# Antibody Fv edits against a bacterial plasmid stabilization protein

Target, plasmid stabilization protein: MSSTWQAWSVIWLPQAAKDMRRLDQKTRERVFDAVGRYAQTGVGDVKMLVGGSNEWRLRVGDWRVRFTVELDPRGMHVLHVLARGKAYER

Starting Fv, numbered sequentially along each chain: VH: EVQLVESGGGLVQPGGSLRLSCAASGFTSKYLYFHWVRQSPGKGLEWVARIRPDGSNPRYADSVKGRFTISADTSKNTAYLQMNSLRAEDTAIYYCSRFPTEQADSLGYWGQGTLVTVSS VL: DIQMTQSPILLSASVGDRVTITCRASQDIRYQVAWYQQRTNGSPRLLIYSTFMLGSGVPSRFSGSRSGTDFTLTISSLQPEDEADYYCQQSYNGRYTFGAGTKVEIK

The two are predicted to dock like this:
């Protein structure tokens, strides 16, 4: 069942790293695990953001992980980790 | 608690073969890649191979491609490194490593290592 | 092949000092750098991944940074238990290349 998914390398960009440091430990671990699971298996609540930015959002409880993908090298670039309300305000 | 235990190292003559094992325990995810990394006296660290625990998506360093085969047995949560056509430069401590979550690109947990010596 | 040129090879410093170790990549590798610590007779231990991200259980005195193709590991206040070998590692495009290492000694 996982044979069709090619794993992504996860790259935490500077602002996303700052966002993660501000979370409590339990939330940070939950977000970290969800991002890794999606990158490795494709399992996750992911949608492309409206507006043609080629930006995607992974939902993790009350949090939204915003990312882009690149193919050369194959990478999932995490831009932000935002609370649900703030994700809509960009 | 999480553990990685390597085994199967030993002394072998050039051209010989060995099979290394890495038994994992205490990990909650079934999707963590297994990696093999070796360390030569005086040479430092060299990544060797990786595989998903379901046996898919193997990758190899150029220095071992064609001679080494990585495999995995999901039911035993164990990875293997079949090393054929061994050369003196393959002498090293071989470590098994995994990242602590489903992130694939870092080497978070490391075993104790198993020594492989290739010598006449 | 991507080379990771690590410096210095040997660093001698006192407890409490700020210590920096640098790796230069031979090409652009984005943020795909990790740092490892290896104490005498020990296995490597992950300190930093994705240039900035602190590994689990790693003290906050460790940090990572990037300027172009130069990557830096910083120990803000050296402790006796930080005496070890340190390695950088790139993971660009599924390739894993380590620097040659830096030995950190306490004076």
């Amino acid at each position: 069942m996982s044979s069709t998914w090619q794993a992504w390398s996860v790259i935490w960009l500077p602002q996303a790293a700052k966002d993660m440091r501000r979370l409590d430990q339990k939330t940070r671990e939950r977000v970290f695990d969800a991002v890794g699971r999606y990158a490795q298996t494709g399992v996750g609540d992911v949608k492309m953001l409206v507006g043609g930015s080629n930006e995607w959002r992974l939902r993790v409880g009350d949090w939204r992980v915003r990312f882009t993908v690149e193919l050369d090298p194959r990478g999932m670039h995490v831009l932000h980790v935002l609370a649900r309300g703030k994700a809509y305000e960009r | 608690e999480v553990q990685l235990v390597e085994s199967g190292g030993g002394l072998v003559q050039p051209g010989g073969s060995l099979r290394l094992s890495c038994a994992a325990s205490g990990f909650t995810s079934k999707y963590l890649y297994f990696h093999w990394v070796r360390q030569s006296p005086g040479k430092g660290l060299e990544w060797v191979a990786r595989i998903r625990p379901d046996g898919s998506n193997p990758r190899y360093a150029d220095s071992v491609k064609g001679r080494f085969t990585i495999s995995a047995d999901t039911s035993k949560n164990t990875a293997y490194l079949q090393m054929n056509s061994l050369r003196a430069e393959d002498t090293a401590i071989y470590y098994c490593s995994r990242f602590p979550t489903e992130q694939a690109d870092s080497l978070g947990y490391w075993g104790q290592g198993t020594l492989v010596t290739v010598s006449s | 092949d991507i080379q990771m040129t690590q410096s210095p090879i040997l660093l001698s410093a006192s407890v409490g000092d700020r210590v920096t170790i640098t790796c230069r990549a031979s090409q652009d590798i984005r943020y795909q750098v990790a740092w490892y610590q290896q104490r005498t007779n020990g296995s490597p231990r992950l300190l930093i991944y994705s240039t900035f991200m602190l590994g689990s259980g790693v003290p906050s005195r460790f940090s990572g940074s990037r300027s172009g193709t130069d990557f830096t590991l910083t120990i803000s206040s050296l402790q006796p238990e930080d005496e070890a070998d340190y390695y950088c590692q790139q993971s660009y495009n599924g390739r894993y290349t380590f620097g040659a290492g830096t030995k950190v000694e306490i004076k």

All structures and binding effects here are predictions from modelled interfaces, not measurements.

## Heavy p.Tyr31Ile and p.Tyr33Glu; light p.Phe52Pro and p.Tyr92Trp

This candidate greatly underperformed the starting design in silico. In CDR-H1, heavy Tyr31 had rested on target Gln40 and Thr41, while heavy Tyr33 grazed Gln40. Light Phe52 (CDR-L2) and Tyr92 (CDR-L3) had covered target Pro14 and Pro73, respectively. Disturbing aromatic contacts in separate patches may have been too much, but no reliable pose emerged to confirm this.

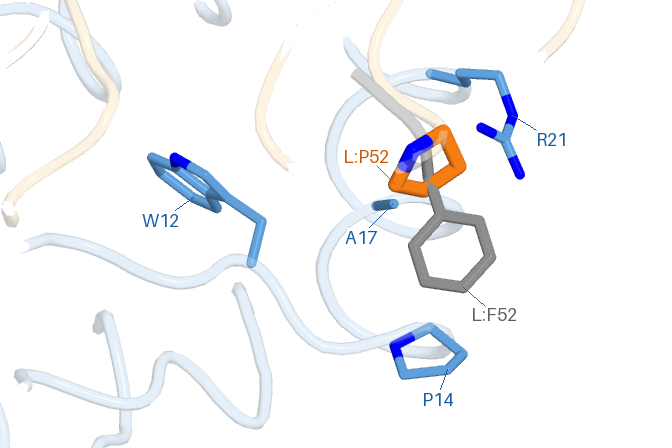
Light p.Phe52Pro on the earlier pose near target Pro14, with the old side chain gray, the new one orange and target residues blue. Only one of the repeated predictions is pictured each time, with dashes for its possible hydrogen bonds; some don't hold up in repeat predictions, and the text doesn't count them.

## Heavy p.Tyr31Ile and p.Ala104Ser

The pair was computed to be unfavorable, and its placement was uncertain. Heavy Ala104 in CDR-H3 had no stable target contact, so suspicion fell on heavy position 31. Isoleucine is shorter than tyrosine and lacks the flat ring that had lain against target Gln40 and Thr41.

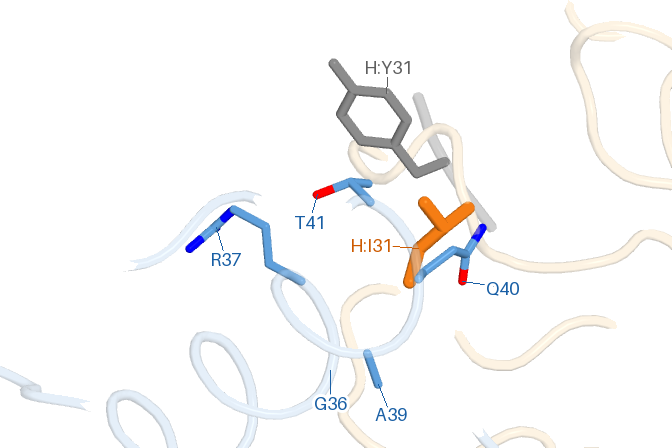
Heavy p.Tyr31Ile, overlaid on the earlier pose beside target Gln40 and Thr41.

## Heavy p.Phe99Leu; light p.Tyr31Val

These edits were expected to reduce affinity sharply. Light Tyr31 in CDR-L1 had spanned target Ile11, Leu13 and Pro14, a hydrophobic stretch probably too broad for valine. Heavy Phe99 made no lasting contact but may have supported CDR-H3. Without a dependable pose, both explanations remained tentative.

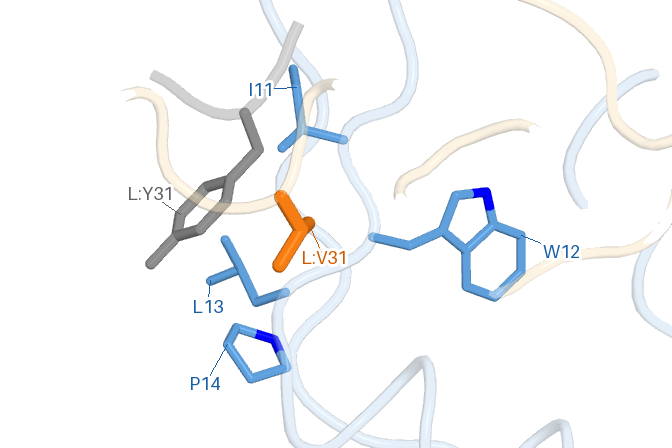
Light p.Tyr31Val with target Ile11, Leu13 and Pro14.

## Heavy p.Tyr31Ile, p.Pro100Ser and p.Asp105Thr

This combination was predicted to be very harmful and could not be placed with confidence. It again removed the ring facing target Gln40 and Thr41. Heavy Pro100 and Asp105 had not steadily touched the target, although losing a proline could have loosened CDR-H3.

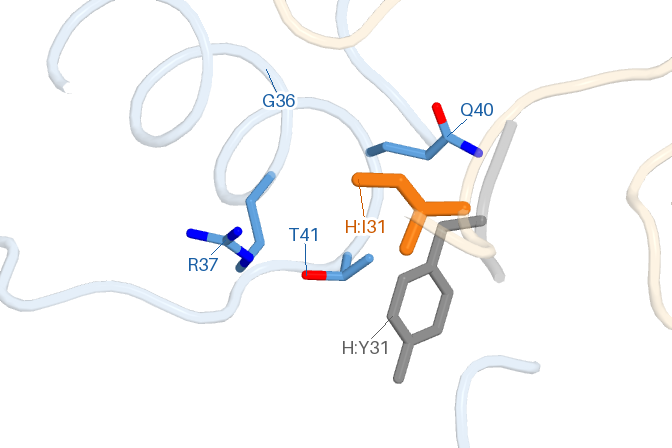
Heavy p.Tyr31Ile superimposed on the earlier pose, near target Gly36, Gln40 and Thr41.

## Heavy p.Thr101Pro and p.Asp105Ser; light p.Tyr31Arg and p.Gln32Ala

In silico, the candidate underperformed by a wide margin, with no trustworthy pose. Neither heavy position had held a steady contact. Light Tyr31 and Gln32 had both leaned on target Ile11, and a charged arginine beside a tiny alanine plausibly covered that nonpolar surface poorly. The starting design remained the best design so far.

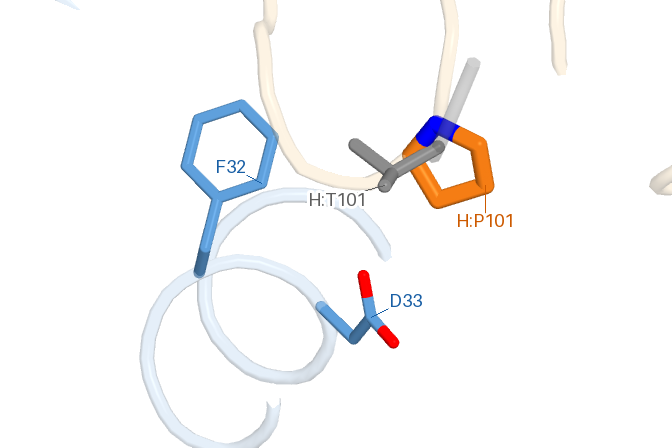
Heavy p.Thr101Pro, placed on the earlier pose near target Phe32 and Asp33.

## Heavy p.Thr101Pro, p.Gln103Tyr and p.Ala104Ser; light p.Gln32Arg

Together these were expected to enhance affinity greatly, and all were carried forward. Light Gln32 had only contacted target Ile11. The longer, positive arginine kept that contact and reached the target's Pro73 loop, forming a salt bridge with Glu70 and hydrogen bonds to the backbone of Pro73 and Arg74.

In CDR-H3, heavy Gln103 had sat against target Val10, Phe32 and Gly36. Tyrosine gave up Phe32 but added Ala39 and Gln40, hydrogen bonding to the latter. Heavy Pro101 and Ser104 made only glancing contacts. The pose shifted, letting the backbone of heavy Glu102 hydrogen bond to target Trp12, though light Met53 left target Met20. No single edit could be credited.

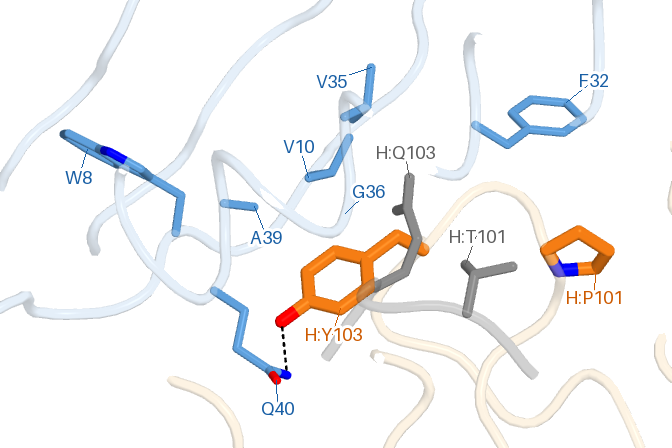
Heavy p.Gln103Tyr and p.Thr101Pro with target Val10, Phe32, Gly36 and Gln40.

## Heavy p.Pro101Ile and p.Glu102Asp; light p.Arg32Phe and p.Tyr92Ser

Against the new best design so far, this set was computed to be highly unfavorable. Light Phe32 still met target Ile11 and Pro73, but its ring could supply neither arginine's salt bridge nor its hydrogen bonds, a likely cost. The other replacements kept their predecessors' contacts, while heavy Tyr103 lost its hydrogen bond to target Gln40.

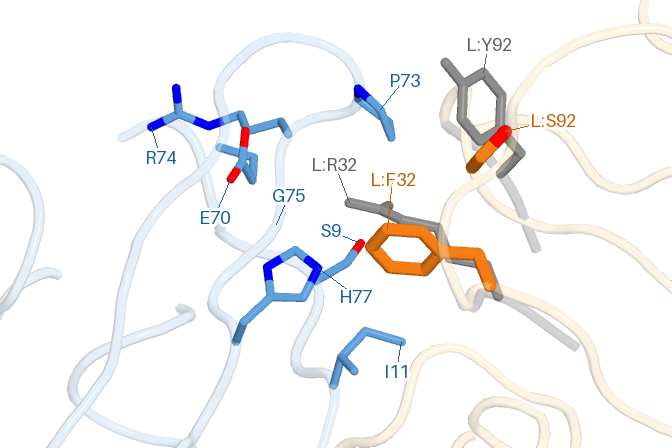
Light p.Arg32Phe and p.Tyr92Ser near target Ile11, Glu70 and Pro73.

## Heavy p.Leu107Phe; light p.Arg30Asp and p.Tyr49Asn

These edits were predicted to be helpful and were all kept. In CDR-L1, light Arg30 had formed a salt bridge with target Glu70, whereas the shorter aspartate lay against target His77 and hydrogen bonded to it. Light framework position 49 gave up target Trp12, while light Met53 gained target Met20 and Phe32, perhaps because the smaller asparagine left room. Heavy position 107 in CDR-H3 stayed out of steady contact, so any contribution was probably indirect.

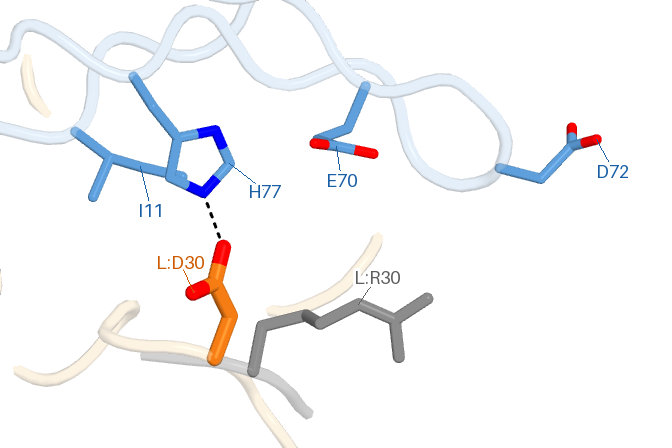
Light p.Arg30Asp beside target Glu70 and His77.

## Heavy p.Tyr33Ile; light p.Arg32Gly and p.Tyr92Lys

A steep reduction in affinity was expected here. Glycine removed light Arg32's packing on target Ile11 and Pro73 and its hydrogen bonds to target Ser9 and the Arg74 backbone. Light Lys92 also let go of Pro73, and heavy Ile33 lost a marginal contact with target Gln40. The pose moved, consistent with the light chain losing an anchor.

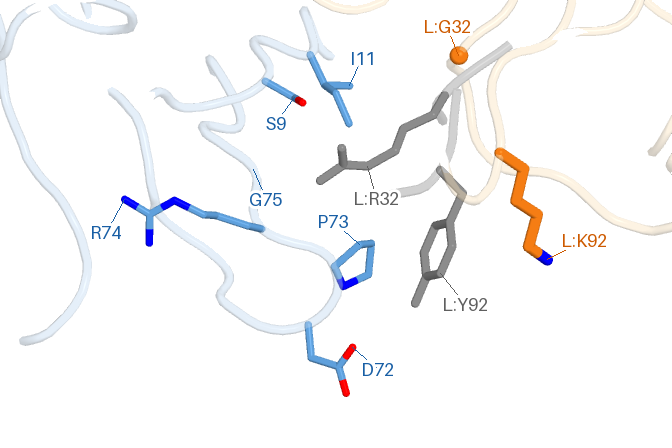
Light p.Arg32Gly and p.Tyr92Lys with target Ser9, Ile11, Pro73 and Arg74.

## Light p.Asp30Pro, p.Ser50Asn, p.Tyr92Trp and p.Asn93Ile

The candidate underperformed the best design so far in silico. Light Pro30 could not reproduce aspartate's hydrogen bond to target His77. In CDR-L2, light Asn50 retained serine's bond to the target Trp12 backbone but lost contact with Ile11. Light Trp92 and Ile93 both stayed on target Pro73, so the more visible damage lay at the first two positions.

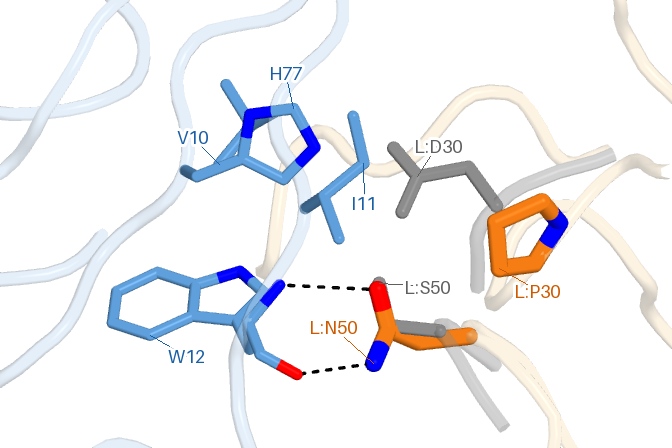
Light p.Ser50Asn and p.Asp30Pro near target Ile11, Trp12 and His77.

## Heavy p.Tyr31Gly and p.Tyr103Met; light p.Ser50Lys and p.Asn93Asp

Predicted to be severely harmful, these edits left no credible pose. Both heavy tyrosines had pressed on the target helix around Gln40, and light Asn93 had touched target Pro73. Light Ser50 had sat close against the target's Ile11–Trp12 strand, where a long, charged lysine was probably hard to accommodate.

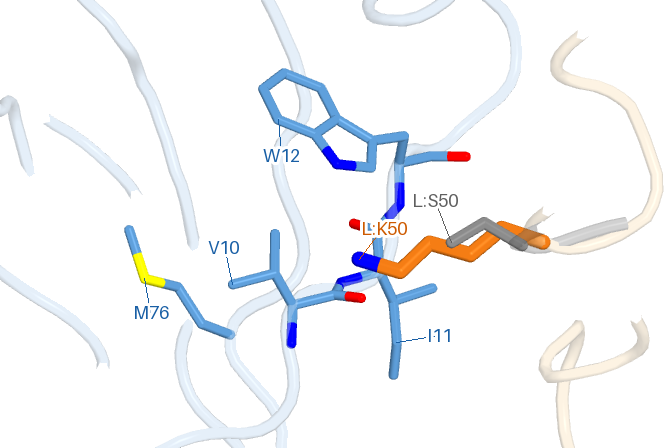
Light p.Ser50Lys, overlaid on the earlier pose by target Val10, Ile11 and Trp12.

## Heavy p.Glu102Tyr; light p.Phe52Ser

This pair was computed to be favorable and became the best design so far. Like the glutamate, heavy Tyr102 touched target Phe32 and bonded to Trp12 through its backbone, but an aromatic ring may suit those neighbors better than a carboxylate. Light Ser52 only brushed target Pro14, which light Tyr31 now contacted in place of Ile11. Heavy Pro101 settled onto target Gly36 and Gln40, while heavy Tyr103 left Gln40.

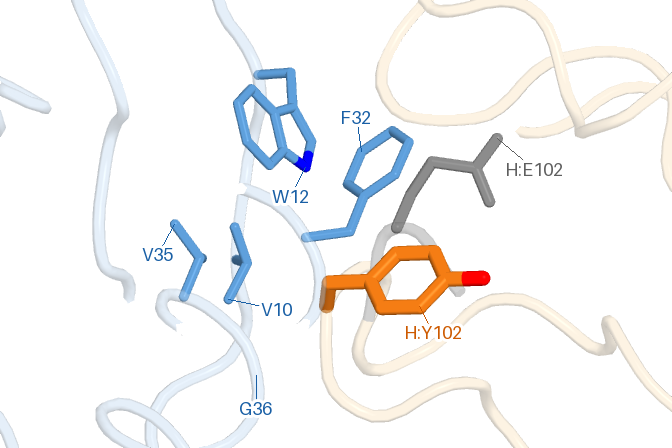
Heavy p.Glu102Tyr among target Val10, Trp12 and Phe32.

## Heavy p.Tyr102Glu; light p.Asp30Asn

The result was strong underperformance in silico, with a shifted pose. Heavy Glu102 made the same contacts as tyrosine but brought charge back beside target Phe32. Light Asn30 removed a possible repulsion with target Glu70, yet lost the hydrogen bond to His77 and scarcely reached it. That bond may have been worth the nearby like charge, although the reversion at heavy 102 could also explain the decline.

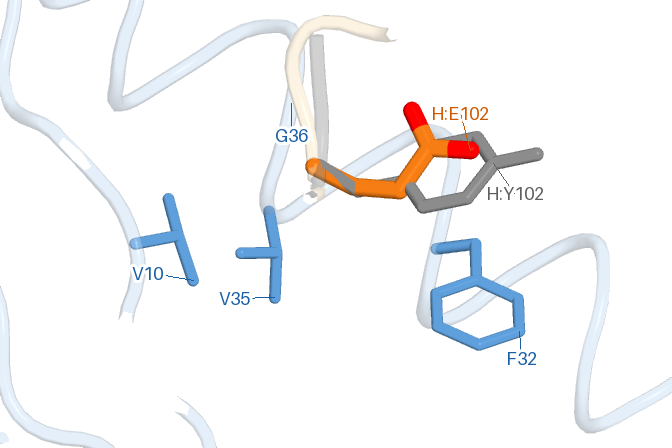
Heavy p.Tyr102Glu near target Val10, Phe32 and Val35.

## Heavy p.Tyr103Gln; light p.Arg32Gln

Restoring these starting residues was expected to reduce affinity substantially. Heavy Tyr103 had by now nestled against target Trp12 and Phe32, whereas glutamine only skimmed Trp12. Light Gln32 kept target Ile11 but lost the backbone bonds to Pro73 and Arg74, and the pose drifted. This supported the joint value of the tyrosine and arginine without separating them.

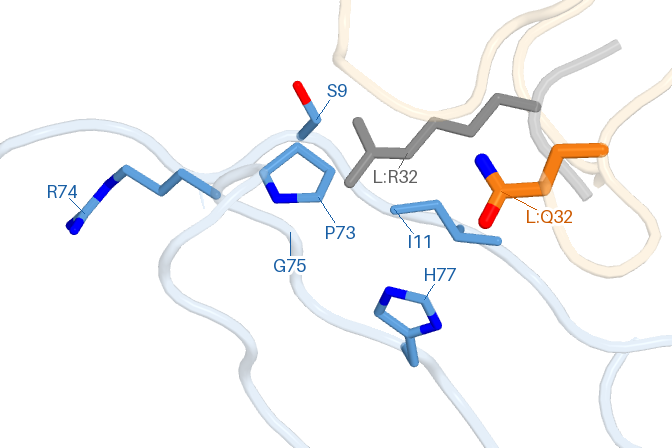
Light p.Arg32Gln with target Ile11, Pro73 and Arg74.

## Heavy p.Tyr102Asp and p.Tyr103Phe

These CDR-H3 edits were computed to be very unfavorable and produced a different pose. Heavy Asp102 abandoned target Trp12 and Phe32 for Ala17, Met20 and a salt bridge with Arg21. Heavy Phe103 kept tyrosine's aromatic partners. The new salt bridge apparently did not make up for the original arrangement.

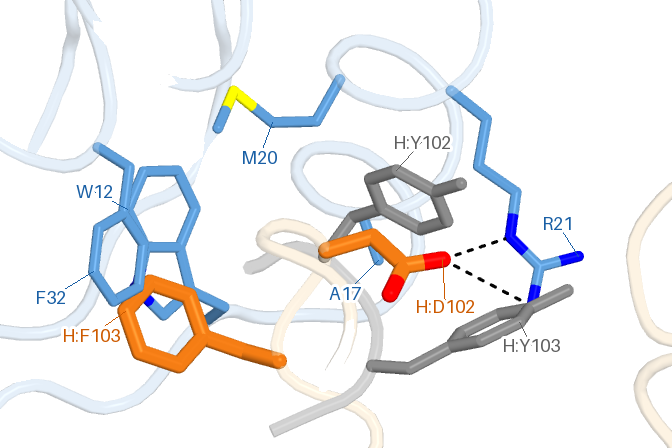
Heavy p.Tyr102Asp and p.Tyr103Phe, with the old binder laid onto the new pose, near target Trp12, Arg21 and Phe32.

## Heavy p.Tyr31Glu and p.Arg52Gly; light p.Arg32His and p.Tyr92Leu

The prediction for this set was decidedly harmful. Light His32 held only target Ile11, and light Leu92 slipped off Pro73, so both positions released that loop. Heavy Glu31 lost tyrosine's contacts with target Met1 and Thr41, and heavy Gly52 in CDR-H2 dropped a faint one with Met1. Hydrogen bonds to target Ser9 and His77 also disappeared.

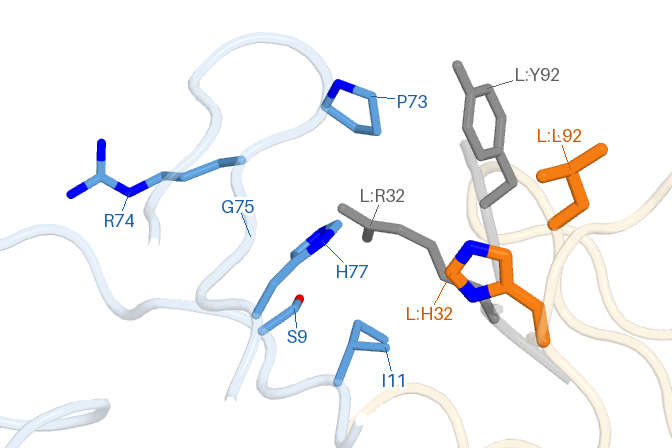
Light p.Arg32His and p.Tyr92Leu beside target Ile11, Pro73 and Arg74.

## Light p.Tyr31Lys and p.Ser52Phe

This candidate underperformed badly in silico. Light Lys31 touched target Ile11 and Leu13 but surrendered Pro14 to the restored light Phe52. Neighboring light Asp30 lost its hold on target His77. The pocket-lining ring at light 31 may have helped position CDR-L1, a job that flexible lysine would do less well.

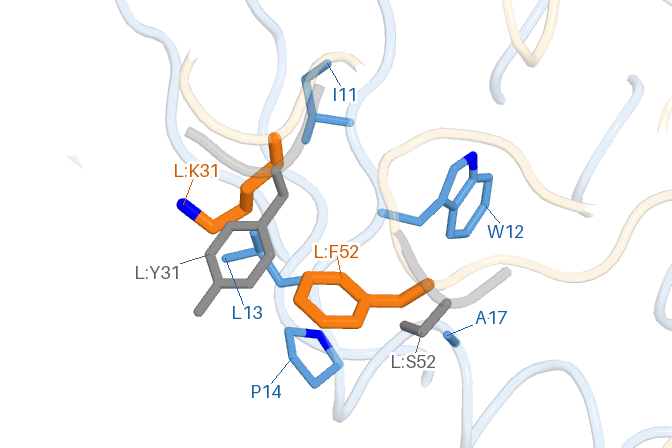
Light p.Tyr31Lys and p.Ser52Phe with target Ile11, Leu13 and Pro14.

## Heavy p.Tyr102Leu; light p.Ser50Ala

A large loss of affinity was expected, and the pose could not be determined reliably. Leucine removed the ring beside target Phe32, while alanine removed the hydroxyl that had probably bonded to the target Trp12 backbone. Both were hydrophobic replacements, suggesting that hydrophobicity alone was not enough here.

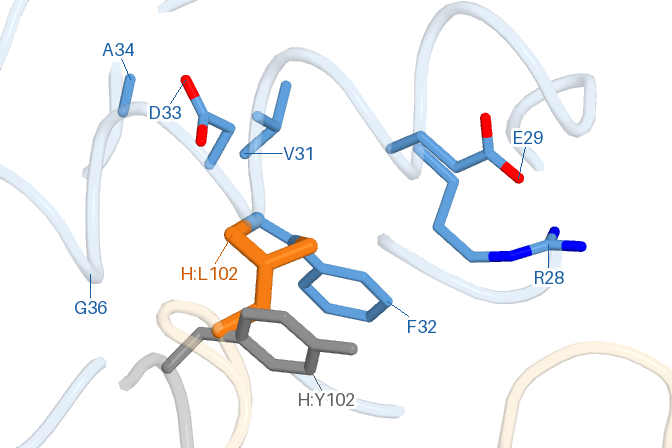
Heavy p.Tyr102Leu near target Glu29, Phe32 and Asp33.

## The final design and what the predictions favored

The best design overall came from the heavy p.Glu102Tyr and light p.Phe52Ser candidate. It also carried heavy p.Thr101Pro, p.Gln103Tyr, p.Ala104Ser and p.Leu107Phe, and light p.Arg30Asp, p.Gln32Arg and p.Tyr49Asn. It far outperformed the start in silico, with a confidently modelled interface.

Final Fv: VH: EVQLVESGGGLVQPGGSLRLSCAASGFTSKYLYFHWVRQSPGKGLEWVARIRPDGSNPRYADSVKGRFTISADTSKNTAYLQMNSLRAEDTAIYYCSRFPPYYSDSFGYWGQGTLVTVSS VL: DIQMTQSPILLSASVGDRVTITCRASQDIDYRVAWYQQRTNGSPRLLINSTSMLGSGVPSRFSGSRSGTDFTLTISSLQPEDEADYYCQQSYNGRYTFGAGTKVEIK

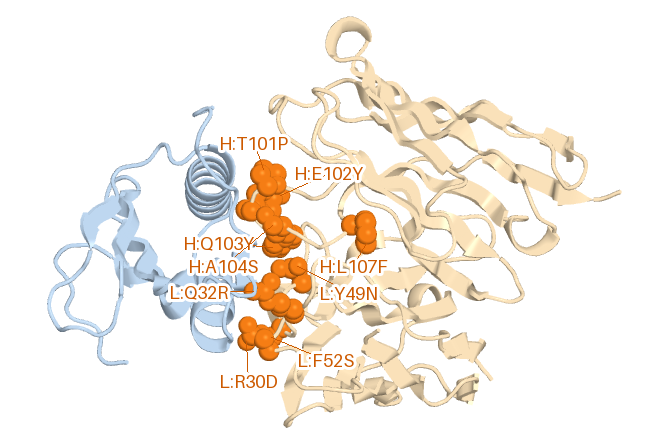
The final complex, with the target pale blue, the binder pale orange and side chains that differ from the start as orange spheres.

Because edits always came in groups, individual preferences remained inferences. The predictions favored covering target Trp12 and Phe32 with aromatic heavy Tyr102 and Tyr103 and hydrophobic light Met53, with heavy Pro101 on the adjoining helix. Along the target's Trp8–Trp12 stretch, they favored small hydrogen-bonding residues: light Ser50 and heavy Ser104 and Asp105.

At the target's Pro73 loop, the preferred combination was a long hydrogen-bond donor, light Arg32, and a ring, light Tyr92, with light Asp30 bonding to nearby target His77. Tyrosines were also favored at light 31, against target Leu13 and Pro14, and at heavy 31, against target Met1 and Thr41.

The predictions argued against stripping those rings, replacing light Arg32 or Ser50, or returning an acidic residue to heavy 102. Salt bridges were a poor guide, since the final design did without those seen to target Glu70 and Arg21. Close nonpolar packing backed by well-placed hydrogen bonds appeared to suit this target best.